The binder covers a patch of a bacterial PaaI family thioesterase where a largely hydrophobic helix lies beside an exposed strand, bordered by loops that carry acidic side chains. It is a 64-residue minibinder that meets this surface mainly with its second and third helices. All structures and binding effects described here are computed, not measured.

Target sequence: MAIASVSGIERTGLKILELRDRYAKALMPLEGNTNHVGIMYAGSLFTLGEFAGGAIHLVSMDFSKFFPIVKEVRIRFRRPATTDVTMEVTMSEQEAIRLQAEAEKIGKADYELSLQLKDENGESVAEVAGVWQIRKIPEGMEPPNEIAGRNRRSRGLHLV

Starting binder: MTEEETLEKAEEIIARARAAEGDPEKFGEIYVELEALLKQIIAKGKPPSEAGEKIVFYFLFKFY

Predicted starting complex, target first:
């Protein structure tokens, strides 16, 4: 299963609750994201969890120099989500420095994230684990989407 | 800057980024501006303004 399109992310009503240096918190609303019995769609939970990798990059690393891709994401559903659901993600300063130094030198660096998606009562409804990668943007090139082969208009969504 | 002014600035920079798609030289400078603005928003330590959310979603649209 490929990640949801970015336009699909906006249609979910996902909201950013907090952005701080090397920290992000976001919310997936229950409304608009449920099946007919009131349980949040698995895809909406996946979207919220996958969002963490991109969000933490934007607040932890120089996104004018490096862009993220997803390599793999696994989600384990623990219990039905019947409220709004939140995710929180952080990255240490040491890790952010290490990743950027590696990507500067080698052109890419992998980072792993592990997080729980929590309902409004603080209970975990899903566990997300994944591997993302930052890549160095070649000098003078447009950031993401179309870097390979210099064709910038043929890609709409990066599928893994 | 006020929150309204920050939002107007973010929208202006994003509009320039969209207009410059396919021009790598212009894009590099615009992305530095967006990065600086997002860092200013984050430094205030408040829940993200509408400006911060727009910047994050713009980049997610470009990255993913």
């Amino acid at each position: 299963m490929a990640i949801a399109s970015v336009s699909g992310i906006e249609r979910t009503g996902l909201k950013i609750l907090e952005l701080r240096d090397r920290y992000a918190k976001a919310l997936m609303p229950l409304e608009g994201n449920t099946n007919h019995v009131g349980i949040m769609y698995a895809g909406s939970l996946f979207t919220l969890g996958e969002f963490a990798g991109g969000a933490i990059h934007l607040v932890s690393m120089d996104f004018s120099k490096f862009f993220p891709i997803v390599k793999e994401v696994r989600i384990r559903f623990r219990r039905p989500a019947t409220t709004d659901v939140t995710m929180e993600v952080t990255m240490s300063e040491q890790e952010a420095i290490r990743l950027q130094a590696e990507a500067e030198k080698i052109g890419k660096a992998d980072y792993e994230l592990s997080l729980q998606l929590k309902d409004e009562n603080g209970e975990s409804v899903a566990e997300v684990a994944g591997v993302w990668q930052i890549r160095k943007i070649p000098e003078g090139m447009e950031p993401p989407n179309e870097i390979a082969g210099r064709n910038r208009r043929s890609r709409g969504l990066h599928l893994v | 800057m006020t929150e309204e002014e920050t939002l107007e600035k973010a929208e202006e920079i994003i509009a320039r980024a969209r207009a410059a798609e396919g021009d790598p030289e212009k894009f590099g400078e615009i992305y530095v501006e967006l990065e600086a603005l997002l860092k200013q928003i984050i430094a205030k330590g408040k829940p993200p303004s509408e400006a911060g959310e727009k910047i994050v979603f713009y980049f997610l649209f470009k990255f993913y």

Each round edits the template, the best binder so far.

## Round 1: E21L/L38A

Binder E21, in a loop, grazes target E142, while L38 in the second helix rests on target L58 and F63. E21L/L38A is expected to lower affinity sharply. No reliable pose emerges. Alanine may leave a hydrophobic gap, though the two edits cannot be separated.

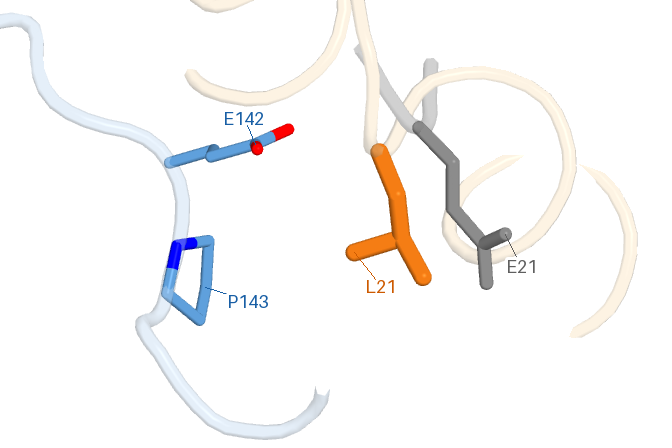
E21L near target E142 and P143, with the old side chain gray, the new one orange and target residues blue. Dashes in these pictures mark polar contacts in a single prediction; the text follows the consensus of the predictions, so the two can differ.

## Round 2: P48V/V56D

Binder P48, in a loop, lies along target I16, L17 and E18; V56 in the third helix touches target I16, F51 and L58. Probably, P48V/V56D leaves the binder binding far less tightly. Its placement becomes uncertain, and burying aspartate among nonpolar groups is a plausible cause.

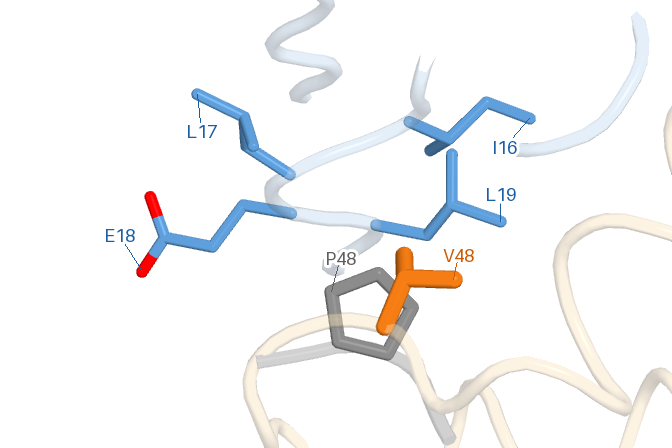
P48V beside target I16, L17, E18 and L19.

## Round 3: I42H

In the binder's second helix, I42 sits against target L19, R20, D21 and V59. Our model suggests that I42H greatly hinders recognition of the target. There is no dependable pose to inspect, but a polar ring may substitute poorly for branched hydrocarbon here.

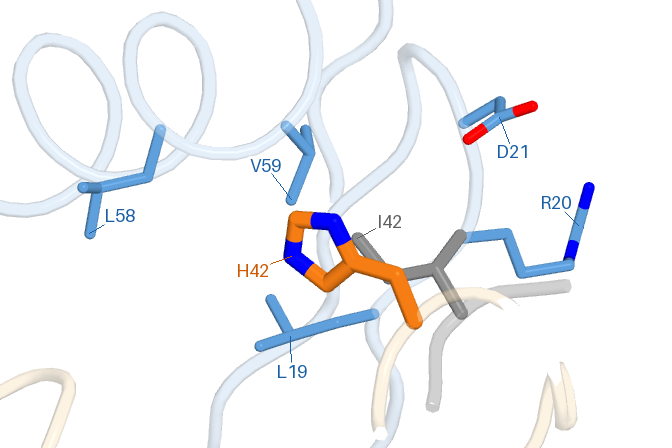
I42H among target L19, R20, D21 and V59.

## Round 4: L38E

Binder L38, which contacts target L58 and F63, now changes alone. L38E appears to impair predicted binding. The complex cannot be modelled with confidence; presumably these nonpolar neighbors offer a carboxylate nothing for the water it sheds.

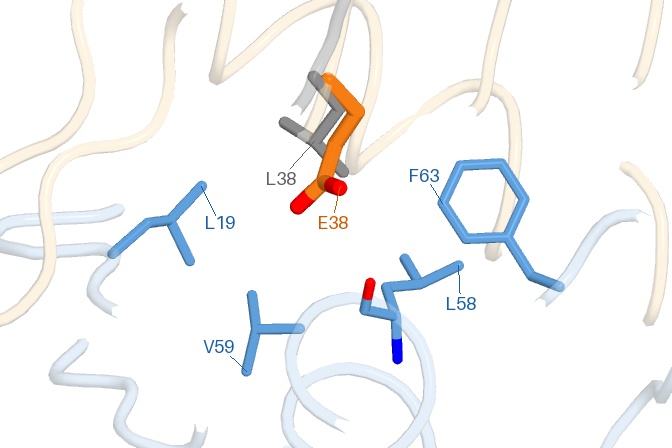
L38E, laid onto the earlier pose, with target L19, L58, V59 and F63.

## Round 5: F57W/F63L

In the binder's third helix, F57 touches target I9, L14 and F51, and binder F63 touches target F67, P68 and P144. F57W/F63L is expected to leave affinity roughly intact. W57 keeps target I9 and L14, and L63 keeps only target P144, so the lost contacts may matter little. The starting binder remains the template.

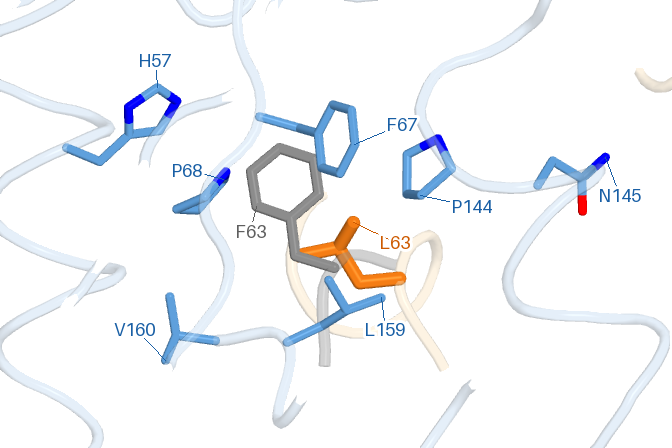
Binder F63L near target F67, P68 and P144.

## Round 6: E35N

Binder E35, in the second helix, hydrogen-bonds to target S64 and the target F63 backbone, close to acidic target D62. Probably, E35N makes the binder hold far more tightly, and it enters the template. N35 keeps the backbone bond and adds one to D62, while binder K39 gains bonds to the target L58 and M61 backbones. The likely benefit is trading charge repulsion for a hydrogen bond.

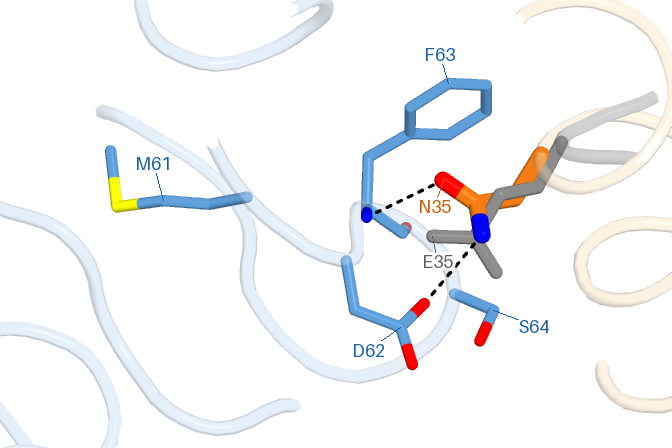
E35N beside target M61, D62, F63 and S64.

## Round 7: N35W

Binder N35 hydrogen-bonds to target D62 and the target F63 backbone. Our model suggests that N35W strongly hinders recognition. Tryptophan touches both residues but bonds to neither, and binder K39 loses its backbone bonds. Being uncharged seems insufficient at a site that suits a compact polar group.

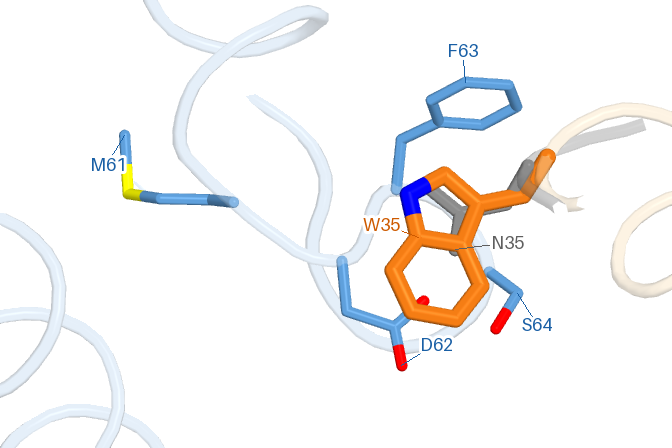
N35W beside target D62, F63 and S64.

## Round 8: L38F/P48A

Binder L38 touches target L58 and F63, and P48 lies along target I16 through L19. L38F/P48A appears to improve predicted binding, and both edits join the template. F38 also reaches target L19 and V59, while A48 keeps its packing and forms a backbone hydrogen bond with target L17. Either may help: the ring covers more hydrophobic surface, and alanine has the backbone NH that proline lacks.

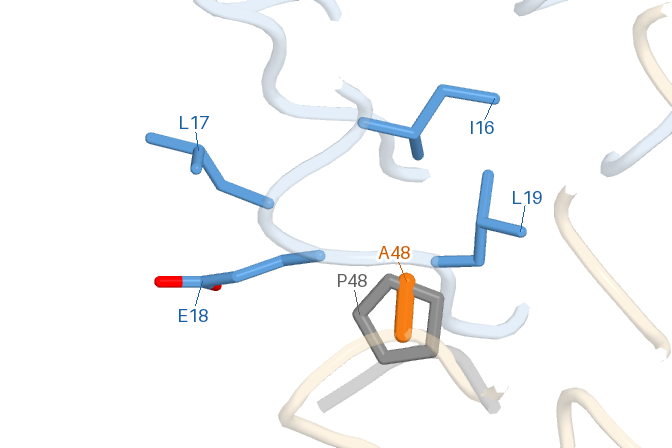
P48A along target I16, L17, E18 and L19.

## Round 9: G22K/I42Y

The loop backbone at binder G22 hydrogen-bonds to target E142, and I42 contacts target L19, R20 and V59. G22K/I42Y is expected to lower affinity greatly. K22 loses that bond, and Y42 retains only target L19. Tyrosine may be too bulky, though the loop edit could share the blame.

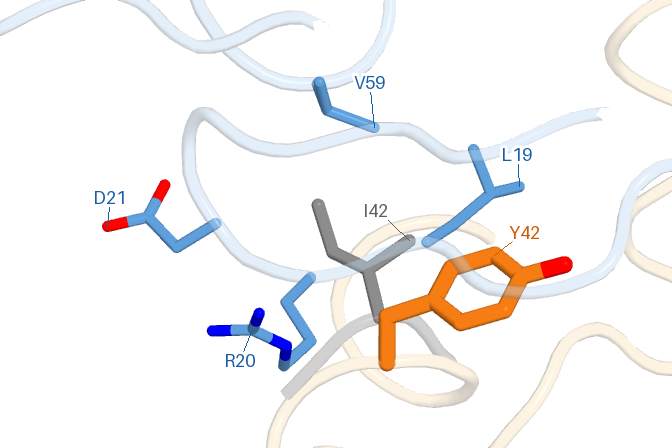
I42Y near target L19, R20, D21 and V59.

## Round 10: E21H/I42Q

Binder E21 skims target E142, while I42 rests on target L19, R20 and V59. Probably, E21H/I42Q leaves the binder binding less tightly. H21 stays peripheral. Q42 hydrogen-bonds to the target R20 and V59 backbones but leaves L19, suggesting that polar bonds do not repay the lost hydrophobic packing.

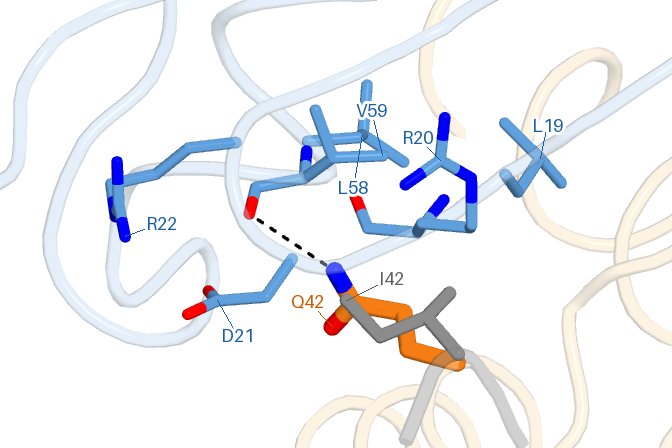
I42Q with target L19, R20 and V59.

## Round 11: Y64H

The binder's terminal Y64 touches target E50 and G54, bonding to the latter's backbone. Our model suggests that Y64H scarcely affects recognition, and the template keeps tyrosine. H64 only brushes target E50, so the contacts at this chain end may contribute little.

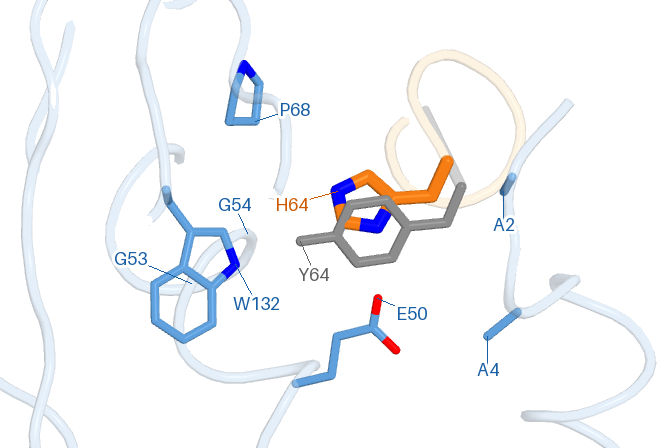
Y64H near target E50, G54, P68 and W132.

## Round 12: F38W/F61Y

Binder F38 nestles among target L19, L58, V59 and F63, while F61 in the third helix just reaches target V6. F38W/F61Y appears to impair predicted binding severely. Y61 settles against V6, and W38 bonds to the target L58 backbone, but the pose shifts and binder Y31, V32 and N35 lose packing at target S64 or D62. The larger indole may pry that region apart.

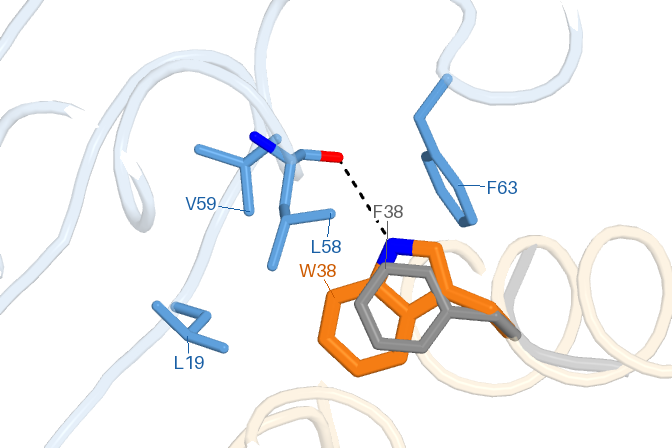
F38W with target L19, L58, V59 and F63, the old binder laid onto the new pose.

## Round 13: P24S/F38W

Binder P24, early in the second helix, touches target G140 and M141; F38 occupies its hydrophobic pocket. P24S/F38W is expected to lower affinity steeply. S24 and W38 add bonds to the backbones of target G140 and L58, but binder N35 loses its bond to target F63 and its packing against D62. Both W38 variants disturb N35, which implicates tryptophan without isolating it.

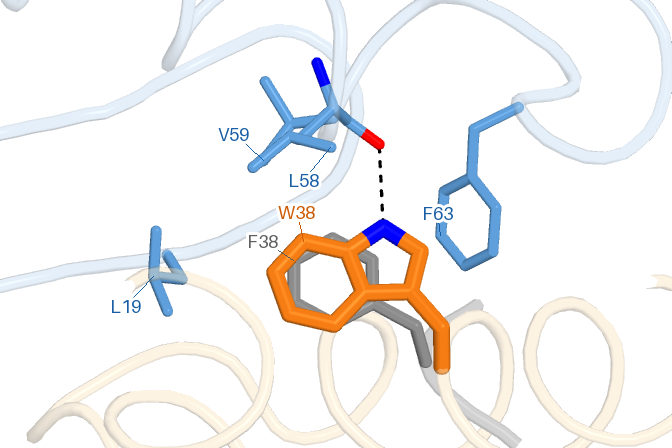
F38W among target L19, L58, V59 and F63.

## Round 14: F27Y

Binder F27, in the second helix, leans on target E142 and P143. Probably, F27Y leaves the binder binding about as tightly, and the template is unchanged. Y27 makes no lasting target contact, suggesting that this packing is dispensable.

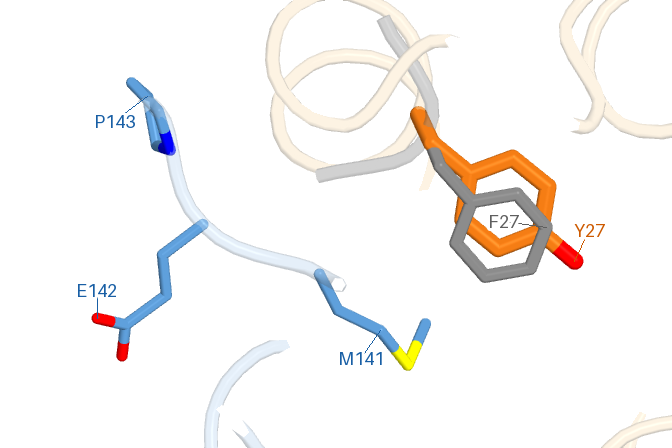
F27Y near target M141, E142 and P143.

## Round 15: K46G/F61N

Binder K46, in a loop, touches target E18, and F61 grazes target V6. Our model suggests that K46G/F61N enhances recognition, so both edits carry forward. N61 hydrogen-bonds to target S7 and E10, while G46 lightly meets target E18 through R20. Binder F57, F59 and L60 also gain contacts. An amide may suit this polar rim, or glycine may let the loop settle.

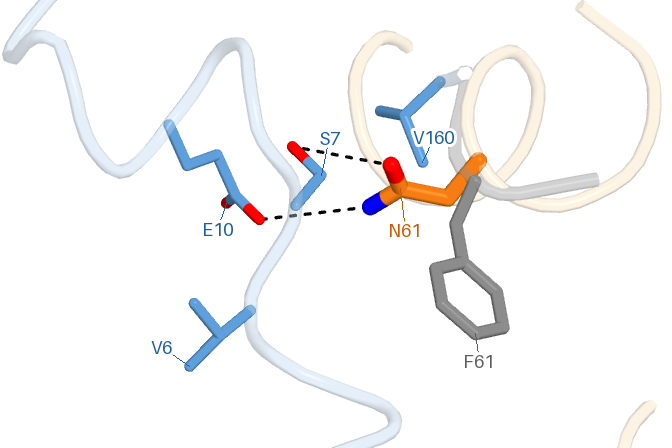
F61N beside target V6, S7 and E10.

## Round 16: Y31L

Binder Y31, in the second helix, contacts target S64. Y31L appears to improve predicted binding and joins the template. L31 keeps S64 and adds target F63, which binder I55 now touches too. The smaller side chain probably allows closer packing around that ring.

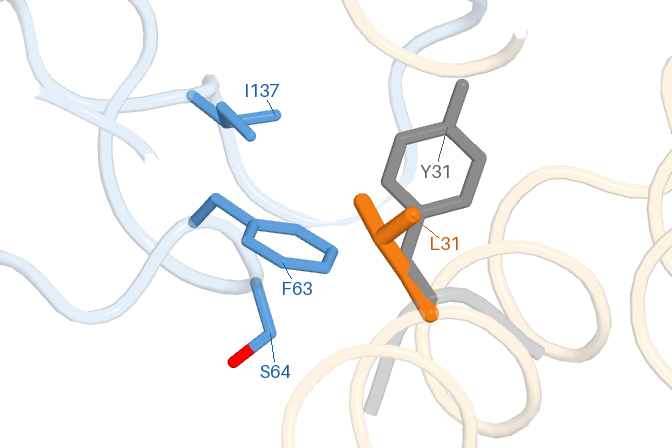
Y31L with target F63, S64 and I137.

## Round 17: P24R/F38R

Binder P24 touches target G140, and F38 contacts target L19, L58, V59 and F63. P24R/F38R is expected to lower affinity drastically. R24 adds target M141. R38 loses target L19 and V59 and bonds to the target L58 and M61 backbones in place of binder K39. A charge in this hydrophobic pocket is the likelier problem.

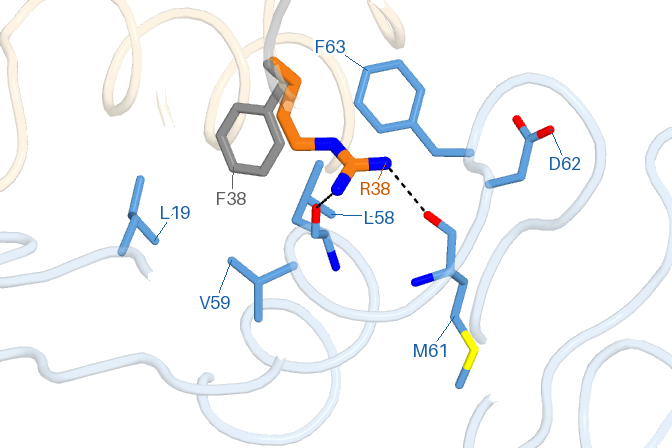
F38R among target L19, L58, V59, M61 and F63.

## Round 18: F27Y/F57L

Binder F27 meets target P143, and F57 meets target E10, L14 and I16. Probably, F27Y/F57L leaves binding about as tight, and neither edit is kept. Y27 holds P143, but L57 only skims target I9 and E10, and binder E53 loses its bond to target I16. The contacts do not explain why this costs so little.

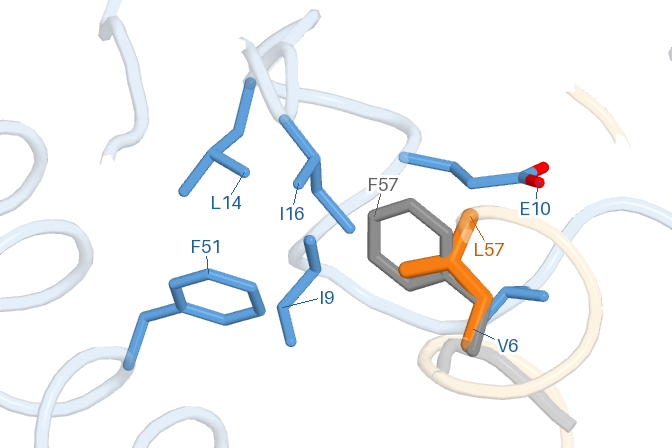
F57L near target I9, E10, L14 and I16.

## Round 19: P24V/E25D

Binder P24 rests on target G140, while its neighbor E25 has no stable target contact. Our model suggests that P24V/E25D has little effect on recognition, and the template stands. V24 still touches G140 and D25 stays clear of the target, consistent with a tolerant edge.

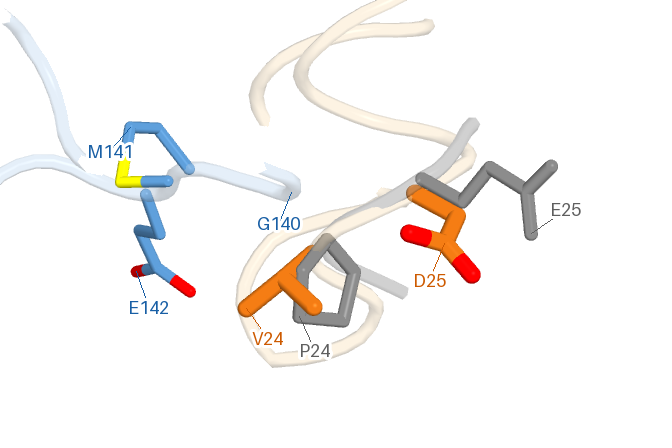
P24V/E25D near target G140, M141 and E142.

## The resulting binder

The best design is the template from round 16, carrying Y31L/E35N/L38F/K46G/P48A/F61N. It is predicted to bind far better than the start, with a confidently modelled interface.

Final binder: MTEEETLEKAEEIIARARAAEGDPEKFGEILVELNALFKQIIAKGGPASEAGEKIVFYFLNKFY

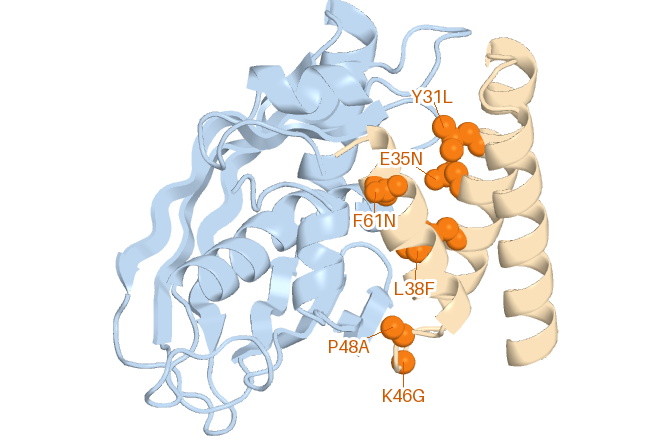
The final complex, with the target pale blue, the binder pale orange and side chains that differ from the start as orange spheres.

## What this target wants

The predictions favor hydrophobic coverage of target L19, L58, V59 and F63, supplied by binder leucine at 31, phenylalanine at 38 and isoleucine at 42. Binder V56, F59 and L60 extend that nonpolar face. Beside target D62, they favor a small, neutral hydrogen-bonding residue at binder 35, with K39 free to reach the target backbone.

Alanine at binder 48, glycine at 46 and asparagine at 61 also belong to favored designs. Like F38, however, each arrives in a paired edit, and in the final model N61 only contacts target V6. Binder positions 24, 25, 27, 57, 63 and 64 each accept at least one substitution with little predicted change.

The predictions argue against an acid or bulky ring at binder 35, charge or tryptophan at 38, and polar or aromatic replacements at 42. Paired edits also cast doubt on alanine at 38 and aspartate at 56. In the hydrophobic center, the models favor a snug nonpolar fit over extra hydrogen bonds.